A helical surface that mixes glutamates with leucine and isoleucine poses a double chemical problem: a binder has to cover the greasy side chains without leaving the nearby charges short of water or partners. Here that surface belongs to a DUF4351 domain-containing protein from Desulfurococcaceae, and the binder is an antibody Fv.

Target sequence: MRKLLTEYRLYFDKNGVLNSEGRKLLEEMLRFLIYEHPEYKPLASKTRKEPTLSNVIKLAEVFMSLEEVEELLSQNF

Starting design: VH: EVQLLQSGAELVRPGALVKLSCKASGFTSNIKLFHWVKQRPEQGLEWFGWIIPVPGLSIYDPKFQGKASITADTSSNTAYLQLSSLTSEDTAVYYCAGKDPDFVGMAYWGQGTSVTVSS VL: DVLMTQTPLSLPVSLGDQASISCRSSQSLLQPNGINYLEWYLQKPGQSPKLLIYKASNRASGVPDRFSGSGSGTDFTLKISRVEAEDLGVYYCFQRMQVSSTFGGGTKLEIK

Folding the sequences together gives this model.
Amino acid sequence: MRKLLTEYRLYFDKNGVLNSEGRKLLEEMLRFLIYEHPEYKPLASKTRKEPTLSNVIKLAEVFMSLEEVEELLSQNF
Amino acid sequence: EVQLLQSGAELVRPGALVKLSCKASGFTSNIKLFHWVKQRPEQGLEWFGWIIPVPGLSIYDPKFQGKASITADTSSNTAYLQLSSLTSEDTAVYYCAGKDPDFVGMAYWGQGTSVTVSS
Amino acid sequence: DVLMTQTPLSLPVSLGDQASISCRSSQSLLQPNGINYLEWYLQKPGQSPKLLIYKASNRASGVPDRFSGSGSGTDFTLKISRVEAEDLGVYYCFQRMQVSSTFGGGTKLEIK
């Protein structure tokens, strides 16, 4: 998750949708998230179907603070 | 001290386009996120979206997608709100707000820019 | 979408009174980390909003201790222990639990 947010230019296309490398990272994280927190299966399914930056941010807020998400996105330069 | 200075009042016709600015000064190198907020006459506050100026990432309330475009110019510490296809419902005061560097809410507010859409 | 409902819409008070303002959300604002991402703002007449409270109960810098926030989940309260003239204006709650953040409708604190 942190890598998707700190390096989002490498993983999201110009339309704000995950590219193939970003989807690989997302899937690795979703396996971990669903194992630890199966109650988030609907959010995981939504994010797989629509892998937009907004949906990835919603997913990130499950396991990191809003402040941490915002900081990671700000480090992207 | 951080200050947010917004551009002057706008009087425009329906269907027009307007671009509002919000320039940060003071310890502004620490403001990493700007919000835009709308307030129609005698009404409450309505959140539009936010931008992280570096690297220029914008997130919008879905109901304002297509209406609003939020951009920034990091060299001038300025955030922009562009409104298109204006109608009387866009008549409002538009505020920018900046996050405190310690991630404490919208701690810094501009003075607001009045936009009047007149037929 | 998260709907934020404030009550009352108008709260007439005498100076020195305690005031209590309620904010209800249509969805729980309590995150798995135990934090409620709810904020309170005051907008005085002719002025920009000012942050009072963040994370439901923390006072922003420079906010007098007569202001206190409480609540969790869907029900939140802002209290002013002794209302002063400078406290008059419109109070807004604000949620940041989703990418699309939402203000409440506002509560006007005014003198009787």
């Amino acid at each position: 998750m942190r890598k998707l947010l700190t390096e989002y230019r490498l993983y999201f296309d110009k339309n704000g949708v995950l590219n193939s490398e970003g989807r690989k990272l997302l899937e690795e994280m979703l396996r971990f998230l669903i194992y630890e927190h199966p109650e988030y299966k609907p959010l995981a399914s939504k994010t797989r179907k629509e892998p937009t930056l907004s949906n990835v941010i919603k997913l990130a807020e499950v396991f990191m603070s809003l402040e941490e998400v915002e900081e990671l996105l700000s480090q992207n330069f | 001290e951080v200050q947010l200075l917004q551009s002057g009042a706008e009087l425009v016709r329906p269907g027009a386009l307007v671009k509002l600015s919000c320039k940060a000064s003071g310890f502004t190198s620490n403001i990493k996120l700007f919000h835009w907020v709308k307030q129609r006459p005698e009404q409450g506050l309505e959140w539009f979206g936010w931008i992280i100026p570096v690297p220029g990432l914008s997130i919008y309330d879905p109901k304002f997608q297509g209406k609003a475009s939020i951009t920034a110019d990091t060299s001038s510490n300025t955030a922009y709100l562009q409104l298109s296809s204006l109608t009387s419902e866009d008549t409002a005061v538009y505020y920018c707000a900046g996050k405190d560097p310690d991630f404490v809410g919208m701690a810094y507010w501009g003075q607001g820019t009045s936009v009047t859409v007149s037929s | 979408d998260v709907l934020m409902t404030q009550t009352p819409l108008s709260l007439p008070v005498s100076l020195g009174d305690q005031a209590s303002i309620s904010c209800r959300s249509s969805q729980s604002l309590l995150q798995p980390n135990g934090i409620n991402y709810l904020e309170w703002y005051l907008q005085k007449p002719g002025q920009s909003p000012k942050l009072l409270i963040y994370k439901a109960s923390n006072r922003a810098s420079g906010v007098p201790d007569r202001f206190s926030g409480s609540g969790s989940g869907t029900d939140f309260t802002l209290k002013i222990s002794r209302v002063e003239a400078e406290d008059l204006g419109v109070y807004y709650c604000f949620q940041r639990m989703q990418v699309s953040s939402t203000f409440g409708g506002g509560t006007k604190l005014e003198i009787k």

All structures and binding effects here are computed, not measured. Numbering is sequential along each chain. Binder residues are marked VH or VL, and unmarked residues are the target's. Each step is made on, and compared with, the best design so far, called the reference.

Problem: Tighter or looser binding after VL Y37R?

Solution: Looser, by prediction, so the reference stands. VL Tyr37 lies against Leu66 and Glu67, hydrogen bonding to the backbone of the former and to Glu67 itself. Arginine might seem a natural partner for glutamate, but the variant cannot be placed reliably on the target. Positive charge is probably no substitute for the tyrosine's fit.

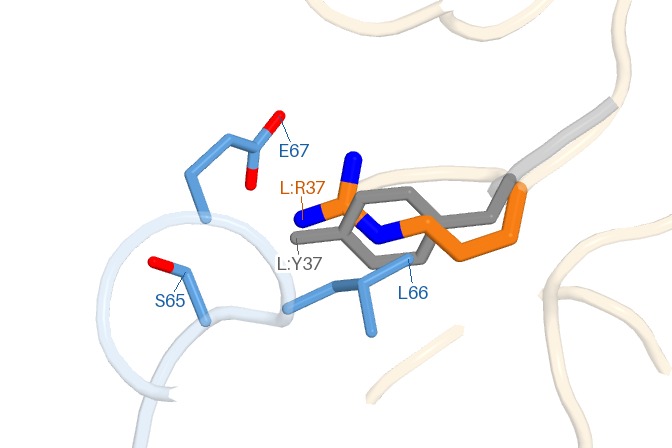
VL Y37R is overlaid on the earlier pose, with the old side chain gray, the new one orange, and target Ser65, Leu66 and Glu67 blue. Each close-up shows one of several predicted models, with close polar atoms joined by dashes; the discussion ignores those that don't recur across predictions.

Problem: Is VH L33G harmful or helpful to the complex with the target?

Solution: Harmful in the model, and it is dropped. VH Leu33, in CDR-H1, rests on Glu70. Glycine removes that side chain and frees the backbone, either of which could matter, although the variant's contacts are uncertain.

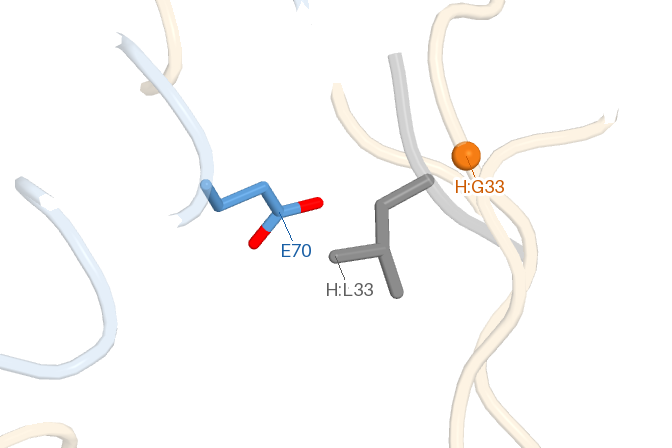
VH L33G is shown beside target Glu70.

Problem: Would the VH I52F variant hurt the binder's grip on the target?

Solution: Yes, it is expected to weaken binding, so isoleucine stays. VH Ile52, in CDR-H2, sits against Leu73 and Ser74. No dependable arrangement emerges with phenylalanine, whose ring may be too large for the space.

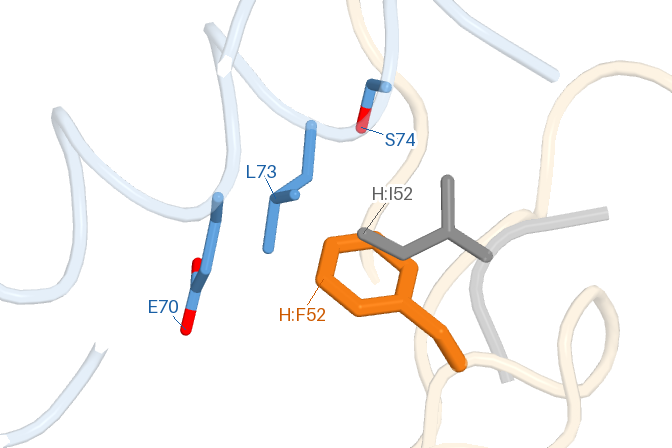
VH I52F appears with target Glu70, Leu73 and Ser74.

Problem: What does VH S58A do to binding?

Solution: It leaves predicted binding about the same and is not kept. Neither serine nor alanine makes lasting contact from this CDR-H2 position, which probably explains why the hydroxyl is dispensable.

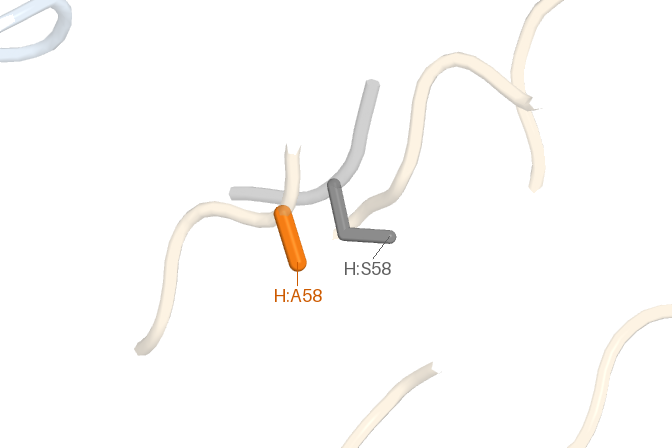
VH S58A is shown with no target residue close enough to draw.

Problem: For binding to the target, is VH P55N an upgrade or a downgrade?

Solution: A predicted upgrade, and it becomes the reference. VH Pro55, in CDR-H2, touches Tyr8, Arg9 and Asn76, and its backbone hydrogen bonds to Arg9. Asparagine stays against Asn76 and hydrogen bonds to the backbones of Leu73 and Asn76. Where a helix gives way to a loop, backbone groups often lack partners, and an amide plausibly satisfies them as proline cannot.

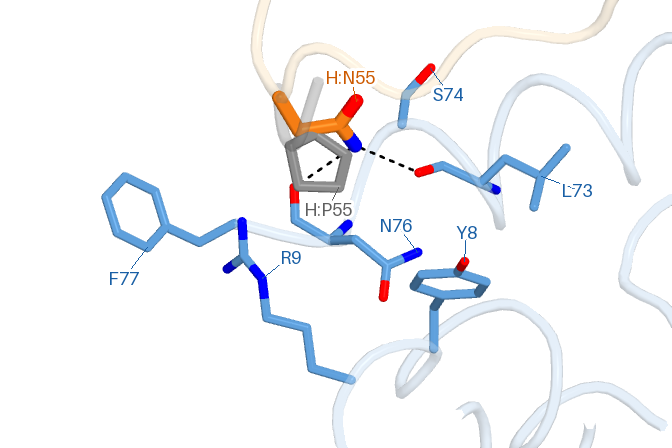
VH P55N is shown among target Tyr8, Arg9, Leu73 and Asn76.

Problem: Could VH V54K + VH I59A + VL P32L give the binder a tighter hold?

Solution: No, the computed hold is looser, and the set is discarded. In the reference, VH Val54 grazes Ser74, VH Ile59 covers Leu53 and Ile57, and VL Pro32 meets Val62. Alanine could uncover a hydrophobic patch, but with simultaneous replacements and no trustworthy geometry for the variant, blame cannot be assigned.

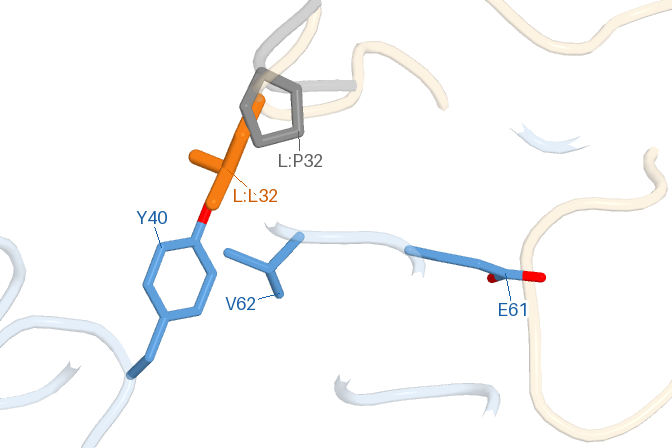
VL P32L is overlaid on the earlier pose near target Tyr40, Glu61 and Val62.

Problem: Tighter or looser binding after VL R96A?

Solution: Looser, according to the model, so arginine remains. VL Arg96, in CDR-L3, leans on Leu66 and forms a salt bridge with Glu70, serving both the greasy and the charged character of the site. The variant's placement is unresolved, but alanine is presumably too short for the first role and has no charge for the second.

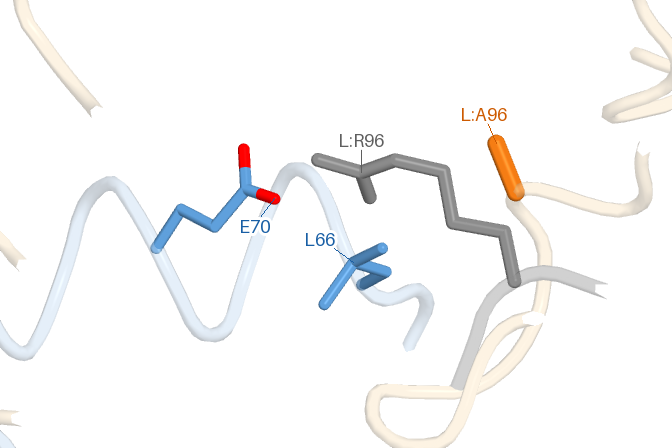
VL R96A appears with target Leu66 and Glu70.

Problem: Is VH L57I harmful or helpful to the complex?

Solution: Helpful, by prediction, and it is carried forward. VH Leu57, in CDR-H2, contacts Tyr8, Leu53 and Leu73, whereas isoleucine contacts Tyr8 and Asn76. Branching nearer the backbone may suit this spot, though the contacts alone do not explain the gain.

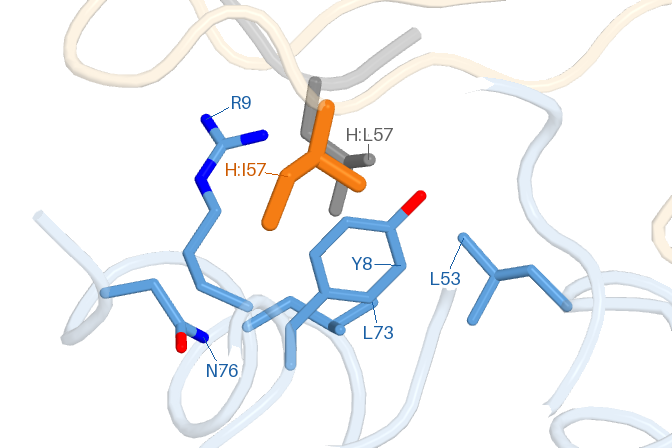
VH L57I is shown with target Tyr8, Leu53, Leu73 and Asn76.

Problem: Would VH I59F + VL Y37F + VL M97E hurt the binder's grip?

Solution: Yes, predicted binding is far weaker, and the reference stands. VH Ile59 spans Leu53, Ser54 and Ile57, while phenylalanine only brushes Ser54. VL Phe37 loses the tyrosine's hydrogen bonds and hardly reaches Glu67. VL Glu97 skims Glu61 as methionine does, but brings a like charge. Each is a plausible cost, and none is isolated.

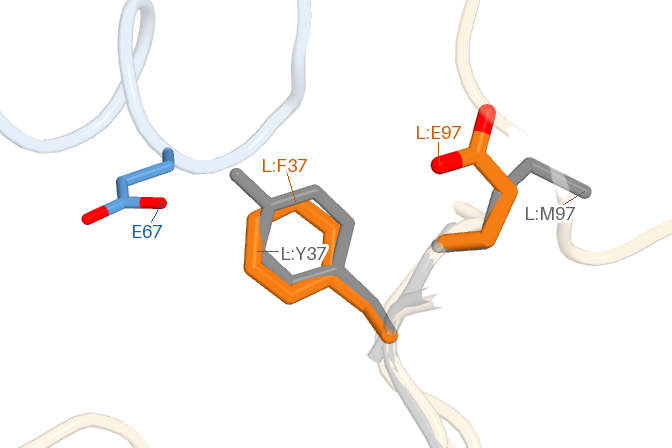
VL Y37F + VL M97E are shown with target Glu67, the old binder overlaid on the new pose.

Problem: What does VL N33D + VL A60F + VL V99Y do to binding?

Solution: It enhances computed binding, and the whole set enters the reference. VL Tyr99, in CDR-L3, keeps valine's contacts with Ser54 and Ile57, adds Lys58, and hydrogen bonds through its backbone to Glu61. VL position 33 only grazes Ser65 before and after, and VL position 60 has no lasting contact either way. Meanwhile VL Tyr37 shifts from Leu66 to Ser65, giving up its bond to the Leu66 backbone. The broader reach of VL Tyr99 may help, but this step cannot apportion credit.

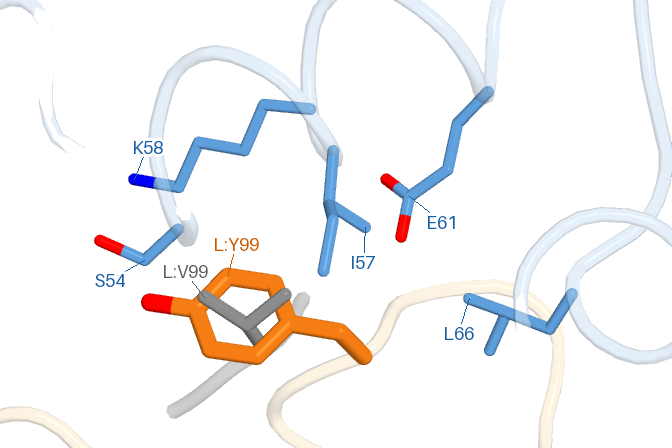
VL V99Y appears with target Ser54, Ile57, Lys58 and Glu61.

Problem: Is VH I59L + VH D102N + VL M97L an upgrade or a downgrade?

Solution: Neither; the model calls it a sideways move, and it is not adopted. VH Leu59 keeps Leu53 and Ser54 but loses Ile57. VH position 102 stays disengaged, and VL position 97 still skims Glu61 and Leu66. New CDR-L1 contacts with Glu61, Ser65 and Leu66 may offset the loss.

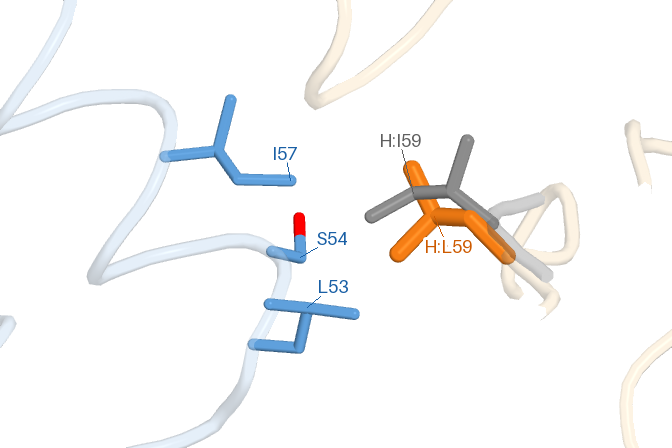
VH I59L is shown beside target Leu53, Ser54 and Ile57.

Problem: Could VH D102N alone give a tighter hold?

Solution: No, the predicted hold stays similar, and aspartate remains. Neither side chain steadily engages the target from this CDR-H3 position. Removing a negative charge here seems to offer little, even with an acidic site.

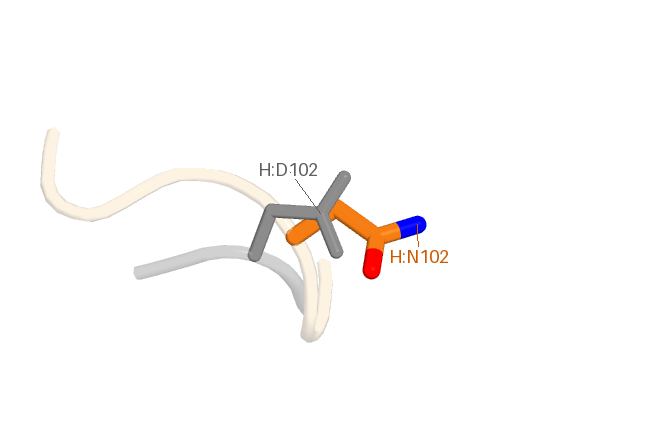
VH D102N is shown with no target residue within drawing range.

Problem: Tighter or looser binding after VH I57L + VL M97S + VL Y99V?

Solution: Much looser, as computed, and the set is rejected. VH Ile57 touches Tyr8, Leu73 and Asn76 in this reference, and leucine lets go of Asn76. Nearby VH Asn55 also loses its hold on Asn76, along with a backbone hydrogen bond it makes to Arg9 in the reference. VL Val99 trades Ser54 for Leu66, while VL Ser97 remains as peripheral as methionine. The disturbed CDR-H2 contacts fit the earlier preference for isoleucine, though the VL replacements may contribute.

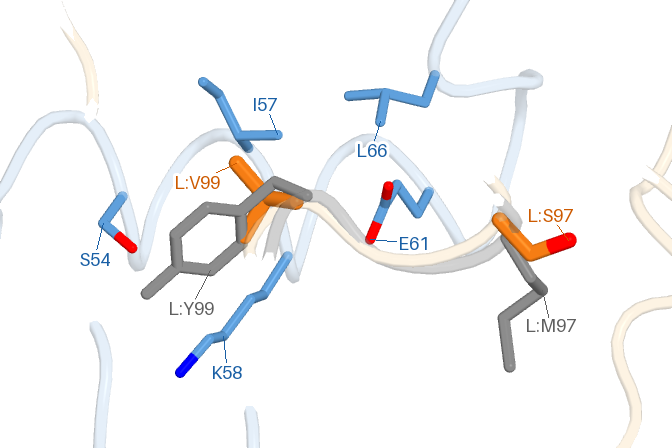
VL Y99V + VL M97S appear with target Ser54, Ile57, Lys58, Glu61 and Leu66.

Problem: Is VH F103G harmful or helpful to the complex?

Solution: Neither; it is predicted to be roughly neutral, and the reference is unchanged. VH Phe103, in CDR-H3, lies across Glu67 and Glu71. Glycine scarcely meets Glu67, and VH Asn55 no longer rests against Asn76. A ring covering glutamates may earn little, since it offers no strong partner for their charges.

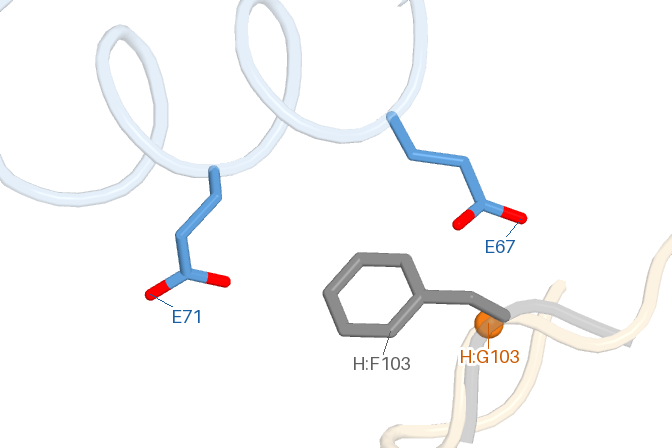
VH F103G is shown with target Glu67 and Glu71.

Problem: Would VH W50H hurt the binder's grip?

Solution: Yes, modelled binding weakens, so tryptophan stays. VH Trp50 presses against Glu70, whereas histidine finds no steady contact. Elsewhere VH Ile59 loses Ser54, VL Tyr37 moves from Ser65 to Leu66, and VL Asp33 settles on Ser65, close to the like charge of Glu67. The large indole may help seat the whole interface.

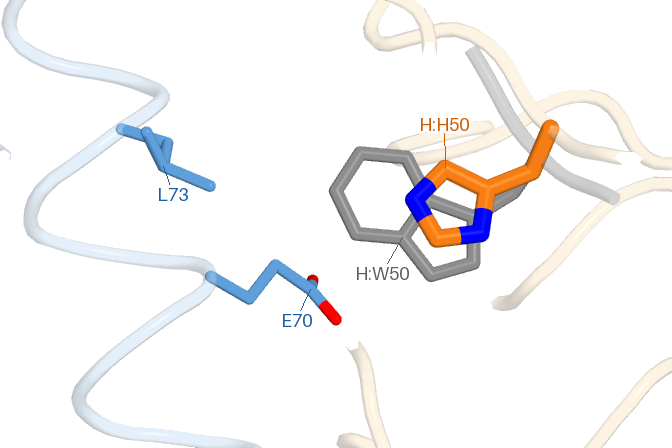
VH W50H appears beside target Glu70 and Leu73.

Problem: What does VL D33N do to binding?

Solution: It impairs predicted binding, so aspartate is retained. This reversal isolates a member of the earlier VL set and suggests that VL Asp33, in CDR-L1, contributes. Aspartate only brushes Ser65 and asparagine has no persistent contact, so the contacts leave the reason unclear.

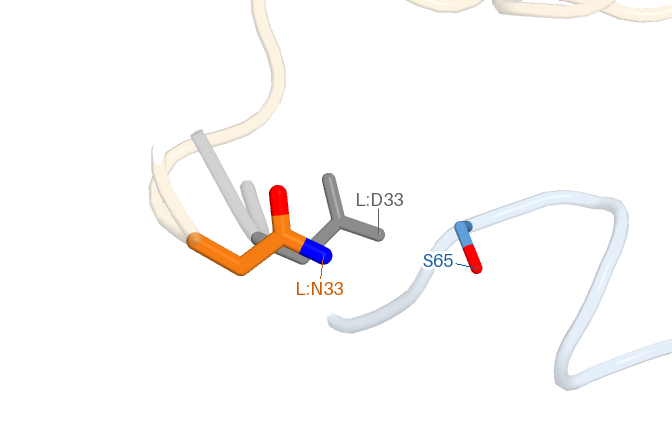
VL D33N is shown near target Ser65.

Problem: Is VH L33I an upgrade or a downgrade?

Solution: Neither, by prediction, and leucine stays. Both side chains rest on Glu70. Taken with the glycine result, this suggests that the position needs some aliphatic bulk but tolerates different branching.

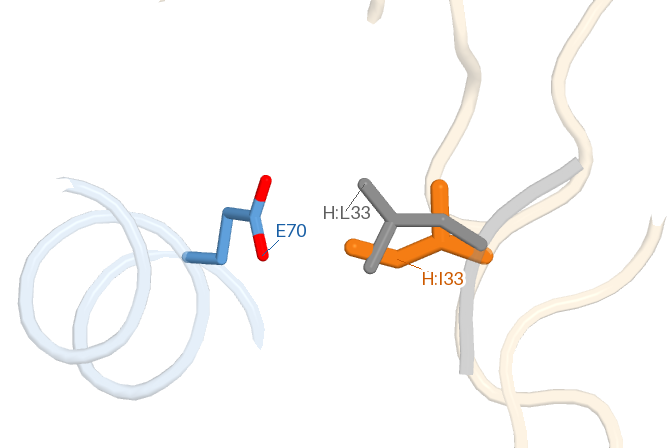
VH L33I appears with target Glu70.

Problem: Could VH W50Y give the binder a tighter hold?

Solution: No, a looser hold is expected, and it is dropped. Tyrosine only grazes Glu70 and Leu73, where tryptophan sits against Glu70. VL Asp33 gains contact and a hydrogen bond with Ser65, but VH Ile59 loses Ser54 and VL Tyr99 loses its backbone bond to Glu61. Like histidine, this smaller ring apparently cannot fill the indole's place.

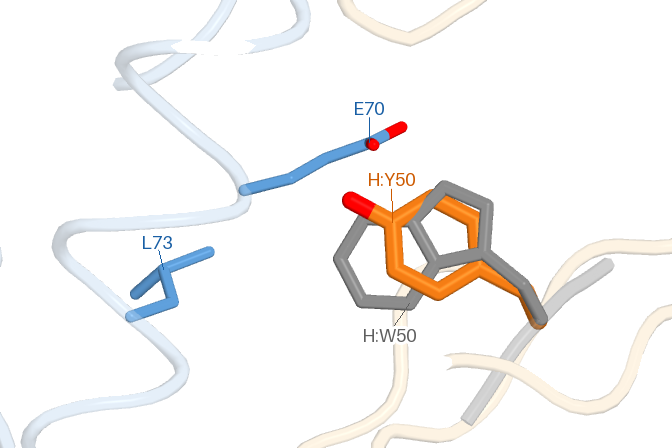
VH W50Y is shown with target Glu70 and Leu73.

The best design overall carries VH P55N + VH L57I + VL N33D + VL A60F + VL V99Y. It is predicted to bind far better than the start, with moderate confidence in the modelled interface.

Final design: VH: EVQLLQSGAELVRPGALVKLSCKASGFTSNIKLFHWVKQRPEQGLEWFGWIIPVNGISIYDPKFQGKASITADTSSNTAYLQLSSLTSEDTAVYYCAGKDPDFVGMAYWGQGTSVTVSS VL: DVLMTQTPLSLPVSLGDQASISCRSSQSLLQPDGINYLEWYLQKPGQSPKLLIYKASNRFSGVPDRFSGSGSGTDFTLKISRVEAEDLGVYYCFQRMQYSSTFGGGTKLEIK

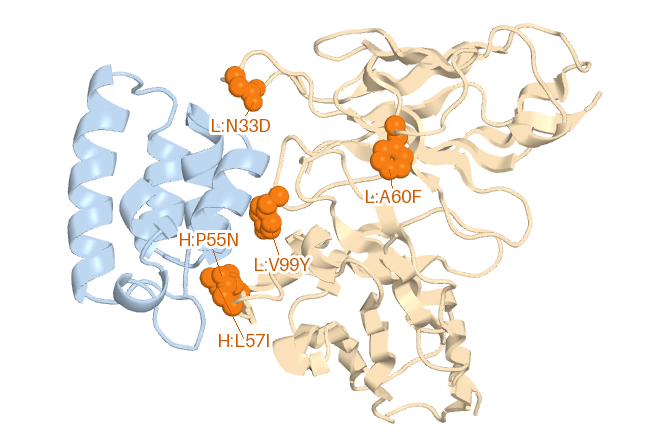
The final complex shows the target in pale blue, the binder in pale orange, and side chains that differ from the start as orange spheres.

The predictions favor a binder that gives Glu67 and Glu70 charged or polar partners. Glu70 forms salt bridges with VL Arg96 and VH Lys99, flanked by the large ring of VH Trp50 and by leucine or isoleucine at VH 33. Glu67 takes a hydrogen bond from VL Tyr37 and a salt bridge from VL Lys55. Neither lysine is tested by replacement.

Around this center, they favor an amide at VH 55 for the backbone of Leu73 and Asn76, isoleucine at VH 52 and VH 57, and aspartate at VL 33. A branched aliphatic residue at VH 59 and tyrosine at VL 99 appear to suit the patch around Ile57, though that evidence comes from combined replacements. VL Phe60 is carried along with no demonstrated role.

The predictions argue against shrinking VH 50, stripping the side chain from VH 33 or VL 96, putting phenylalanine at VH 52, or trading VL Tyr37 for arginine. The replacements tried at VH 58, VH 102 and VH 103 make little computed difference.